# Reading a minibinder's interface with a LytR family regulator

The target is a LytR family transcriptional regulator from Bacillota, possibly a single domain of it: MKLEINIDPNIKETMIKVFAESMNNDVKLVQSILELSSVNRIVGLKNEEILLLEPNDIIRFFTNDKKVFAQTMRDEYLVRLRMYDLEERFRSTTFIRISQGELINLDYVKRLDLSYKGTIALEFKTGDISYVSRRSLKNFKKVLGI

The starting design is a 79-residue minibinder: NAAKARIRREYKAAQQAELARFGRFHDGYMARRDELRESGEGTAEAKAELEAALLAGFKRFYLGYQRLEDDYQERMRRQ

Predicted starting complex, target first:
């Protein structure tokens, strides 16, 4: 595995690109090192690029087709951490688990909708809507002090 | 009947006012969060205070919305 570093004052955003024939052990090693080194950041994957995602920019983590994704205002990125690991990492933050498949950031919830019986609907700044599951409702209320 | 229709309109208006108040609160929260981020990290105390304000804002909205629902149900019951 070779490392090339290019320093250019005109670069606005530092980027890591990994060029490989497949998702081999070298790629997995790079991901593991970045995850271990970035206590407050999340490694996201999109279009053969690895990005370090700032938690403050993450709207939610969600599952789709047995994969975990992080949504930002710009895009959705594959995350190789399990939902349980994410919930534990972000305990005592603005992130809260609302269902088996969703861990959301309250920073991006622009309103609550309480008109539904037995649940709370959350509208994000994106206009997307999610629902607090019955199993999560007690803990959700506890976090809010309600 | 005309009384029930008025009660529903007032309830919807009160709901919209509560949503607007929360929206202004949340916009202010996000602006403050972004200021701390751009100025370099504020103290741990500043961050904790900001997070507590967010939770208090959600709590205030939830309780305010519940009061509107309770008032609406009581007024409708009296008709």
């Amino acid at each position: 595995m070779k490392l090339e570093i290019n320093i250019d004052p005109n670069i606005k955003e530092t980027m890591i690109k990994v060029f490989a024939e497949s998702m081999n052990n070298d790629v997995k090693l790079v991901q593991s090192i970045l995850e271990l080194s970035s206590v407050n950041r999340i490694v996201g994957l999109k279009n053969e690029e690895i990005l370090l995602l700032e938690p403050n920019d993450i709207i939610r983590f969600f599952t789709n087709d047995k994969k975990v994704f992080a949504q930002t205002m710009r895009d959705e990125y594959l995350v190789r951490l399990r939902m349980y690991d994410l919930e534990e990492r972000f305990r005592s933050t603005t992130f809260i688990r609302i269902s088996q498949g969703e861990l959301i950031n309250l920073d991006y919830v622009k309103r609550l909708d309480l008109s539904y019986k037995g649940t709370i609907a959350l509208e994000f700044k994106t206009g997307d809507i999610s629902y607090v599951s019955r199993r999560s409702l007690k803990n959700f209320k506890k976090v809010l002090g309600i | 009947n005309a009384a029930k229709a008025r009660i529903r309109r007032e309830y919807k208006a009160a709901q919209q006012a509560e949503l607007a108040r929360f929206g202004r609160f949340h916009d202010g929260y996000m602006a403050r969060r972004d200021e701390l981020r751009e100025s370099g990290e504020g103290t741990a105390e500043a961050k904790a205070e900001l997070e507590a304000a967010l939770l208090a804002g959600f709590k205030r909205f939830y309780l305010g919305y519940q009061r509107l629902e309770d008032d609406y149900q009581e007024r409708m019951r009296r008709q």

The site centres on a target strand running from Lys110 to Asp113. Target Leu106, Val109, Leu112, Leu114, Leu144 and Ile146 provide a hydrophobic surface, while Asn56, Asp57, Asp107 and the loop from Ser92 to Thr94 offer polar partners. The binder meets this surface with two helices.

All structures and binding outcomes here are computed, not measured. Each trial compares one binder mutation with the reference, the best design up to that point.

## Trial 1: p.Phe61His

Is p.Phe61His expected to make a stronger binder than the starting design, or a weaker one?

Prediction: A much stronger one, which becomes the reference.

On helix 2, Phe61 rests against target Leu112. Histidine keeps that contact, reaches target Arg111 and hydrogen-bonds to the Leu112 backbone. Other contacts shift too, but the likely advantage is a ring that can both pack and satisfy a polar group on the strand.

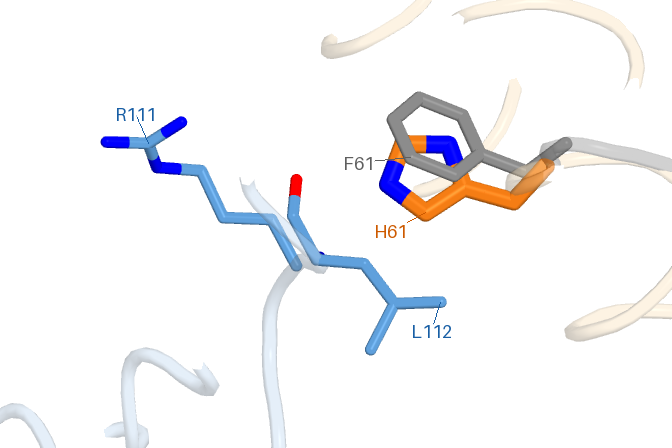
Close-up of p.Phe61His, with the old side chain gray, the new one orange, and target Arg111 and Leu112 blue. These views use one predicted model apiece and draw its polar contacts as dashes; some don't hold up in repeat predictions, and the text doesn't count them.

## Trial 2: p.Tyr62His

Is the p.Tyr62His variant predicted to be the better binder?

Prediction: No, it is far worse, so Tyr62 stays.

This helix 2 tyrosine lies across target Leu112, Leu114, Ile120 and Ile146. With histidine, the binder cannot be placed reliably on the target. A smaller, more polar ring probably covers this hydrophobic patch poorly.

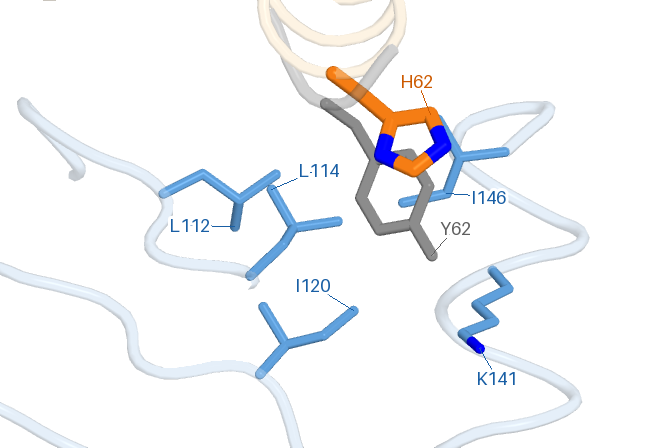
The p.Tyr62His mutation beside target Leu112, Leu114, Ile120, Lys141 and Ile146.

## Trial 3: p.Arg33Val

Does the p.Arg33Val variant hold the target more tightly in the model?

Prediction: Seemingly not; its grip loosens greatly, and Arg33 is kept.

From helix 1, Arg33 forms a salt bridge with target Asp107 and a hydrogen bond to the backbone of target Asn56. Short, uncharged valine finds no lasting partner, and the binder sits differently. The arginine may therefore help set the binder's orientation.

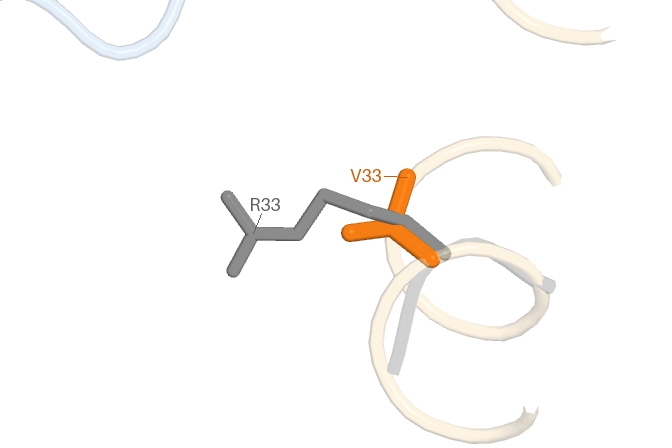
The p.Arg33Val mutation, with the old binder superimposed on the new pose and no target residue close enough to draw.

## Trial 4: p.Arg37Asn

In which direction is p.Arg37Asn expected to shift affinity?

Prediction: Neither; affinity is likely about the same, and the reference stands.

One turn further along helix 1, Arg37 touches target Asn56 and pairs with the charge of target Asp57. Asparagine loses the salt bridge and only grazes Asn56. The charge pair seems dispensable, perhaps because water competes well for both partners.

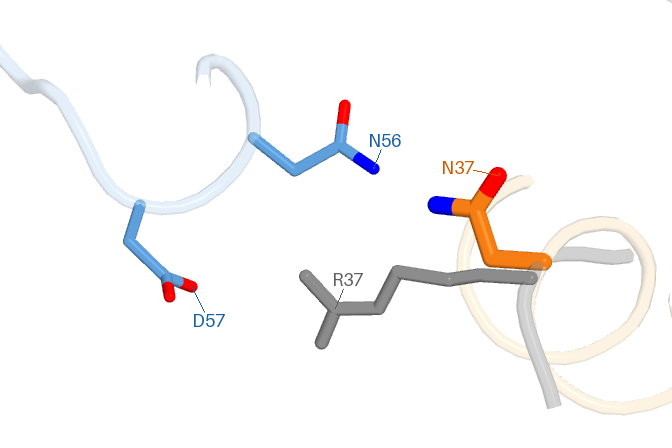
The p.Arg37Asn mutation near target Asn56 and Asp57.

## Trial 5: p.Phe58Ile

How does p.Phe58Ile compare with the reference?

Prediction: It probably underperforms by a wide margin, so Phe58 remains.

Phe58, on helix 2, nestles among target Leu106, Val109, Leu112 and Leu144. Isoleucine is also hydrophobic, but it is branched near the backbone and lacks the flat ring. The variant yields no trustworthy bound arrangement, so a shape mismatch is only a guess.

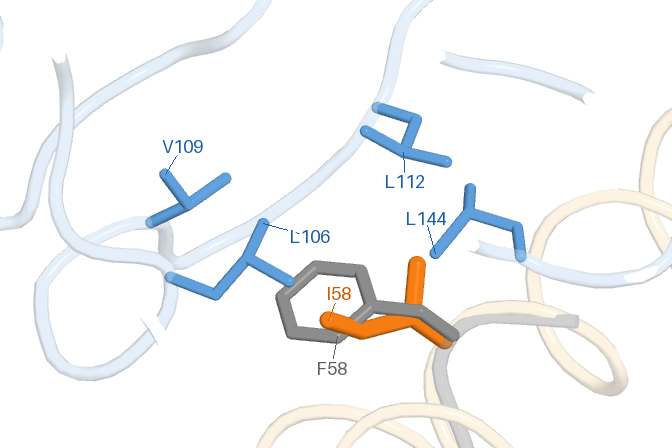
The p.Phe58Ile variant overlaid on the earlier design's pose, with target Leu106, Val109, Leu112 and Leu144.

## Trial 6: p.Glu51Arg

With p.Glu51Arg, would the modelled binder hold on more firmly?

Prediction: Yes, more firmly, and the mutation is carried forward.

Glu51 on helix 2 leans against target Thr93. Arginine contacts both Ser92 and Thr93 in that loop and hydrogen-bonds to their backbone. Unlike glutamate, it can donate to backbone carbonyls, although the benefit could also come from removing a negative charge.

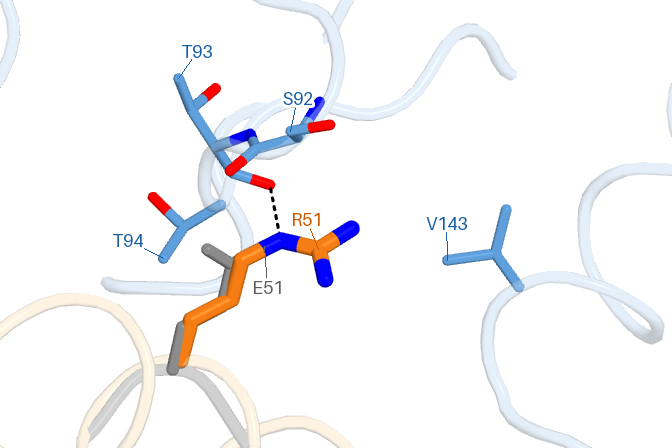
The p.Glu51Arg mutation with target Ser92, Thr93, Thr94 and Val143.

## Trial 7: p.His26Leu

Is the p.His26Leu variant computed to bind more strongly than the reference, or more weakly?

Prediction: Neither; it binds about equally, and His26 stays.

His26 on helix 1 hydrogen-bonds to the backbone of target Leu106 and Asp107. Leucine cannot do this and settles against target Lys110 instead. Binder Arg33 lets go of target Asn56, while binder Arg37 gains polar links to target Asn56 and Asp107, and binder Tyr62 to target Lys141. These exchanges may cancel out.

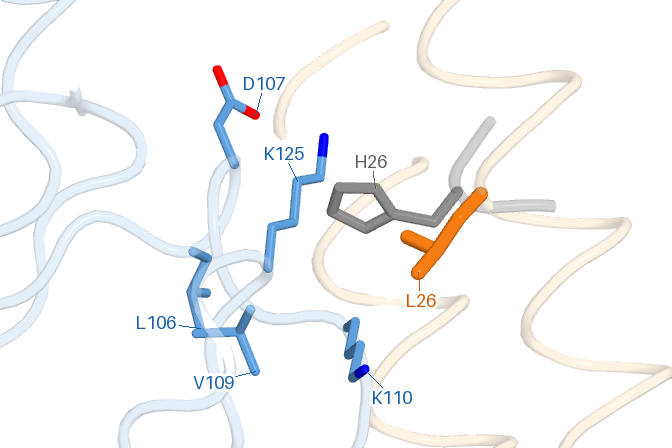
The p.His26Leu mutation among target Leu106, Asp107, Val109, Lys110 and Lys125.

## Trial 8: p.Tyr65Phe

Is p.Tyr65Phe predicted to give the better binder?

Prediction: No, a comparable one, and it is not adopted.

Either ring at this helix 2 position lies against target Leu114, and the variant adds a contact between binder Leu63 and target Ile146. The tyrosine hydroxyl appears to contribute little in this reference.

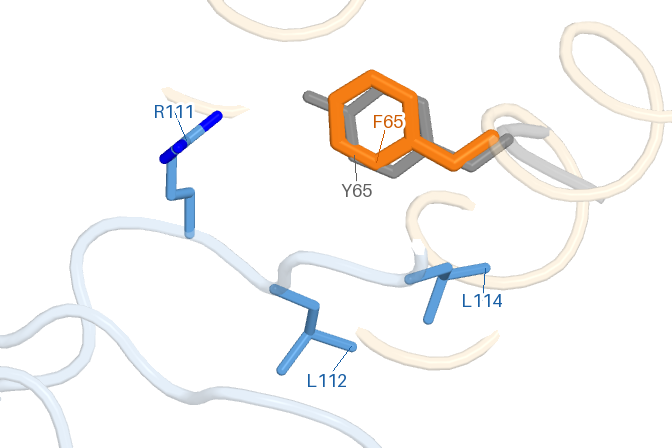
The p.Tyr65Phe mutation alongside target Arg111, Leu112 and Leu114.

## Trial 9: p.Phe58Ser

Does p.Phe58Ser tighten the binder's modelled grip?

Prediction: Seemingly not; the grip stays similar, and Phe58 is retained.

Small, polar serine gives up the ring's close packing from helix 2 and merely brushes target Leu106, Leu112 and Leu144. Binder Tyr65 gains contact with target Arg111 and Leu112, while some contacts elsewhere disappear. These changes do not explain why serine is tolerated when isoleucine is not, but the outcome argues against a strict need for an aromatic ring.

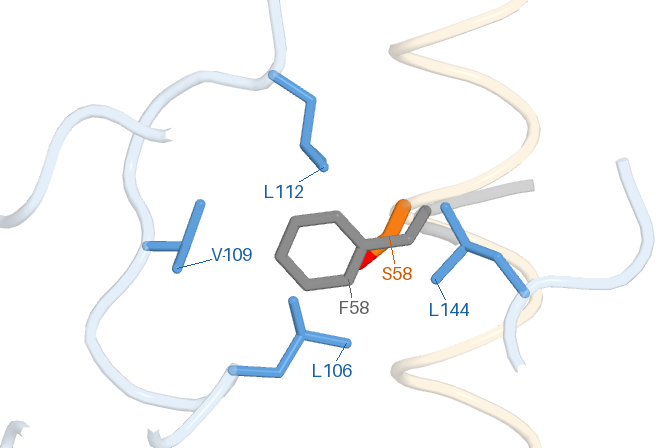
The p.Phe58Ser mutation facing target Leu106, Val109, Leu112 and Leu144.

## Trial 10: p.His61Trp

Which way does p.His61Trp move predicted affinity?

Prediction: Downward; affinity likely drops, so His61 stays.

Tryptophan on helix 2 still meets target Leu112, but loses histidine's hydrogen bond to that backbone and its contact with target Arg111. Binder Phe22, His26 and Tyr62 also lose contacts. Both phenylalanine and tryptophan lack the backbone bond and rank below histidine, suggesting that a well-placed polar atom matters more here than ring size.

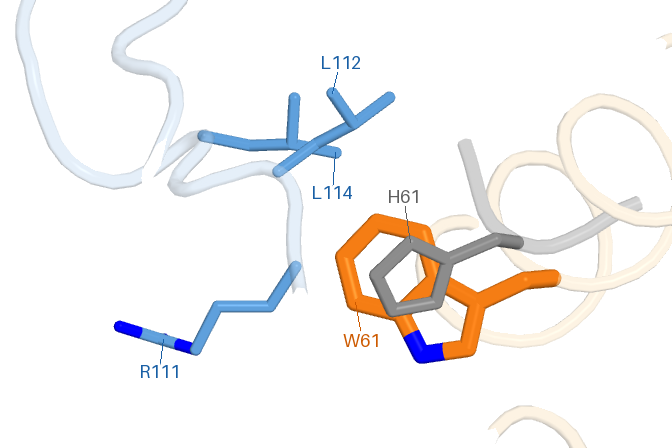
The p.His61Trp mutation next to target Arg111, Leu112 and Leu114.

## Trial 11: p.Leu19Trp

How does p.Leu19Trp fare against the reference?

Prediction: It probably outperforms the reference, and takes its place.

Leu19 on helix 1 touches target Arg111. Tryptophan extends that contact to target Asp113 and hydrogen-bonds to the backbone of target Leu112. Its broad ring and NH donor plausibly suit a strand that offers both packing surface and accessible backbone. Binder Tyr62 also gains a hydrogen bond to target Lys141, and binder Tyr65 reaches Leu112, which may help.

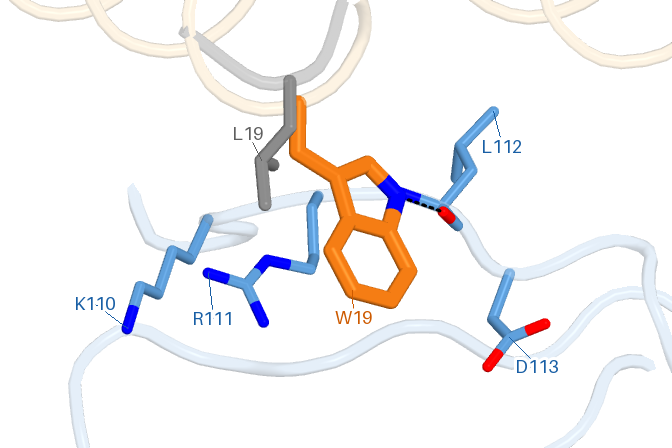
The p.Leu19Trp mutation with target Lys110, Arg111, Leu112 and Asp113.

## Trial 12: p.Leu55Gln

Would a binder carrying p.Leu55Gln be expected to hold on more firmly?

Prediction: No, about as firmly as before, so the reference is unchanged.

Leu55 on helix 2 sits against target Val143. The more polar glutamine only skims target Val143 and Leu144, and binder Arg51 loses its hydrogen bond to target Thr93. Neither interaction appears decisive.

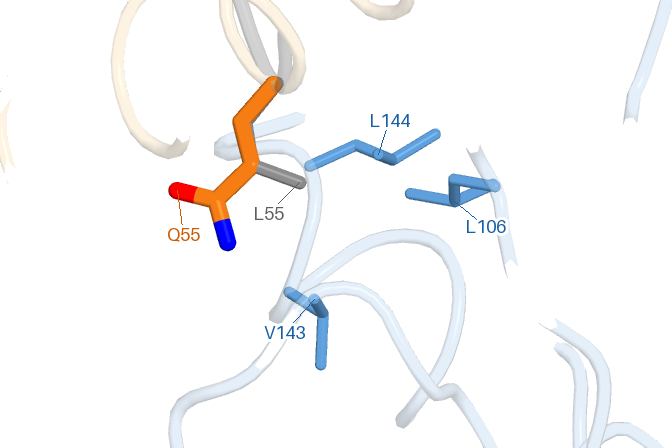
The p.Leu55Gln mutation near target Leu106, Val143 and Leu144.

## Trial 13: p.Arg37Lys

Which better describes the modelled p.Arg37Lys variant: a stronger binder or a weaker one?

Prediction: Neither; it is roughly equivalent, and Arg37 remains.

Lysine keeps the positive charge on helix 1, yet loses the salt bridge to target Asp57 and makes only glancing contact with target Asn56. As with asparagine, the outcome suggests that little depends on this bridge.

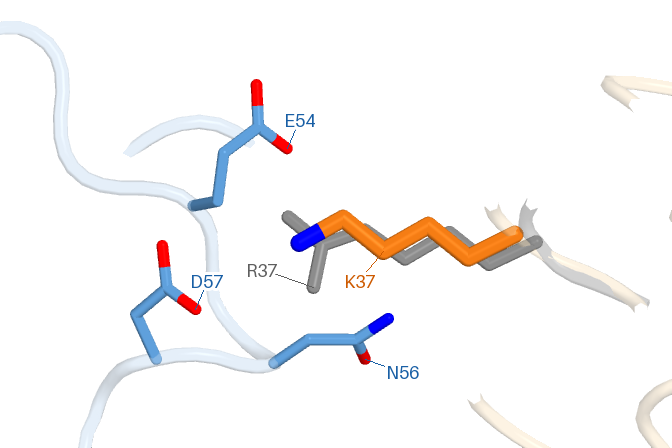
The p.Arg37Lys mutation beside target Glu54, Asn56 and Asp57.

## Trial 14: p.Arg51Asn

Is the p.Arg51Asn variant predicted to bind better?

Prediction: No, about equally, so Arg51 is kept.

The shorter asparagine scarcely reaches target Ser92, Thr93 and Thr94 from helix 2. Arginine's backbone hydrogen bonds vanish, as does the contact between binder Leu55 and target Val143. Since a neutral residue does as well without those bonds, arginine's advantage over glutamate may owe more to the absence of negative charge.

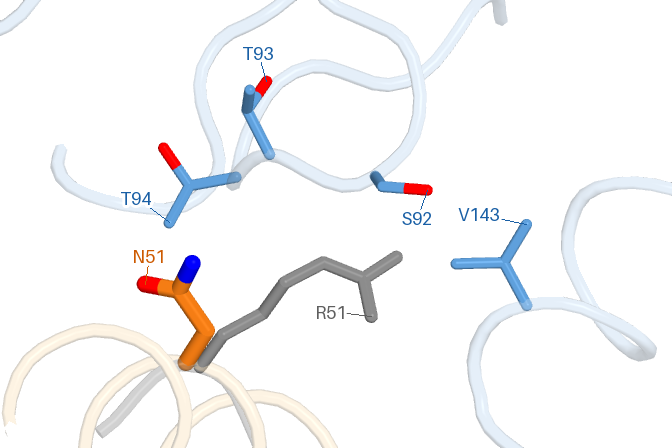
The p.Arg51Asn mutation with target Ser92, Thr93, Thr94 and Val143.

## Trial 15: p.Tyr29Met

Does p.Tyr29Met give a tighter computed hold on the target?

Prediction: Seemingly not; the hold is similar, and Tyr29 stays.

Tyr29 on helix 1 lies against target Asp107 and hydrogen-bonds to it. Methionine makes no consistent contact, while binder Arg51 picks up target Thr94. Binder His26, Met30 and Arg33 also engage Asp107, which may make the tyrosine redundant.

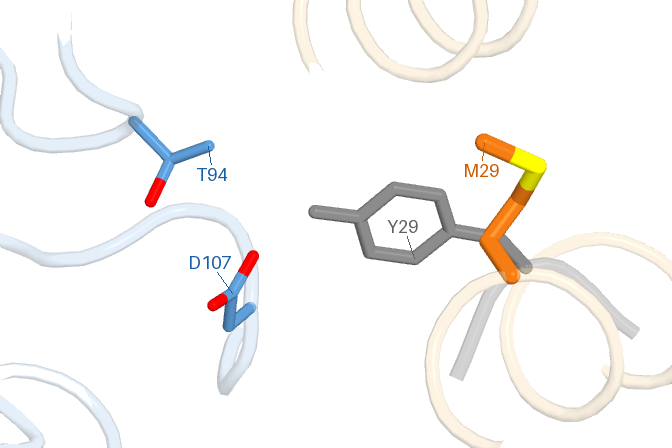
The p.Tyr29Met mutation near target Thr94 and Asp107.

## Trial 16: p.Gln66Phe

In which direction should p.Gln66Phe shift predicted affinity?

Prediction: Neither; affinity likely changes little, and the mutation is left out.

Gln66 on helix 2 only just reaches target Leu114, and phenylalanine does no more. The position is probably too peripheral for a hydrophobic ring to bury useful surface.

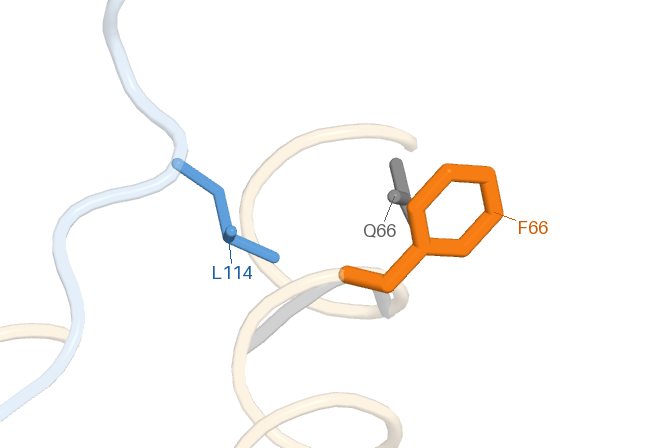
The p.Gln66Phe mutation beside target Leu114.

## The overall best: p.Leu19Trp + p.Glu51Arg + p.Phe61His

The top design ranks far above the start, and its interface is predicted with confidence.

Its sequence is: NAAKARIRREYKAAQQAEWARFGRFHDGYMARRDELRESGEGTAEAKAELRAALLAGFKRHYLGYQRLEDDYQERMRRQ

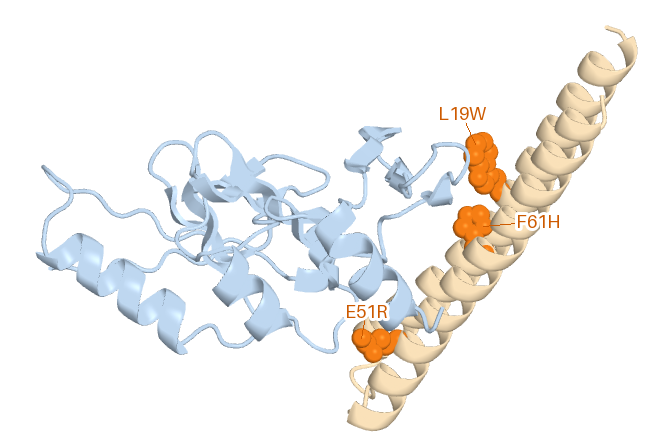
The whole final complex, with the target pale blue, the binder pale orange and side chains that differ from the start as orange spheres.

## What this target wants from a binder

Along the target strand, the predictions favor rings that both pack and hydrogen-bond to the Leu112 backbone: tryptophan at binder position 19 and histidine at 61. They also favor binder Tyr62 over the hydrophobic patch around target Leu114 and Ile146, and the long, positive binder Arg33 reaching target Asp107 and Asn56. At binder position 51, arginine beats glutamate, and neutral asparagine does about as well as arginine.

The substitutions to avoid, by these predictions, are histidine at binder position 62, valine at 33, phenylalanine or tryptophan at 61, and isoleucine at 58. Phenylalanine at 58 fits the target's hydrophobic surface, though the tolerance for serine prevents any simple rule there.

Binder positions 26, 29, 37, 55, 65 and 66 each accept the single replacements tried with little predicted change, so they look like the places with the most freedom.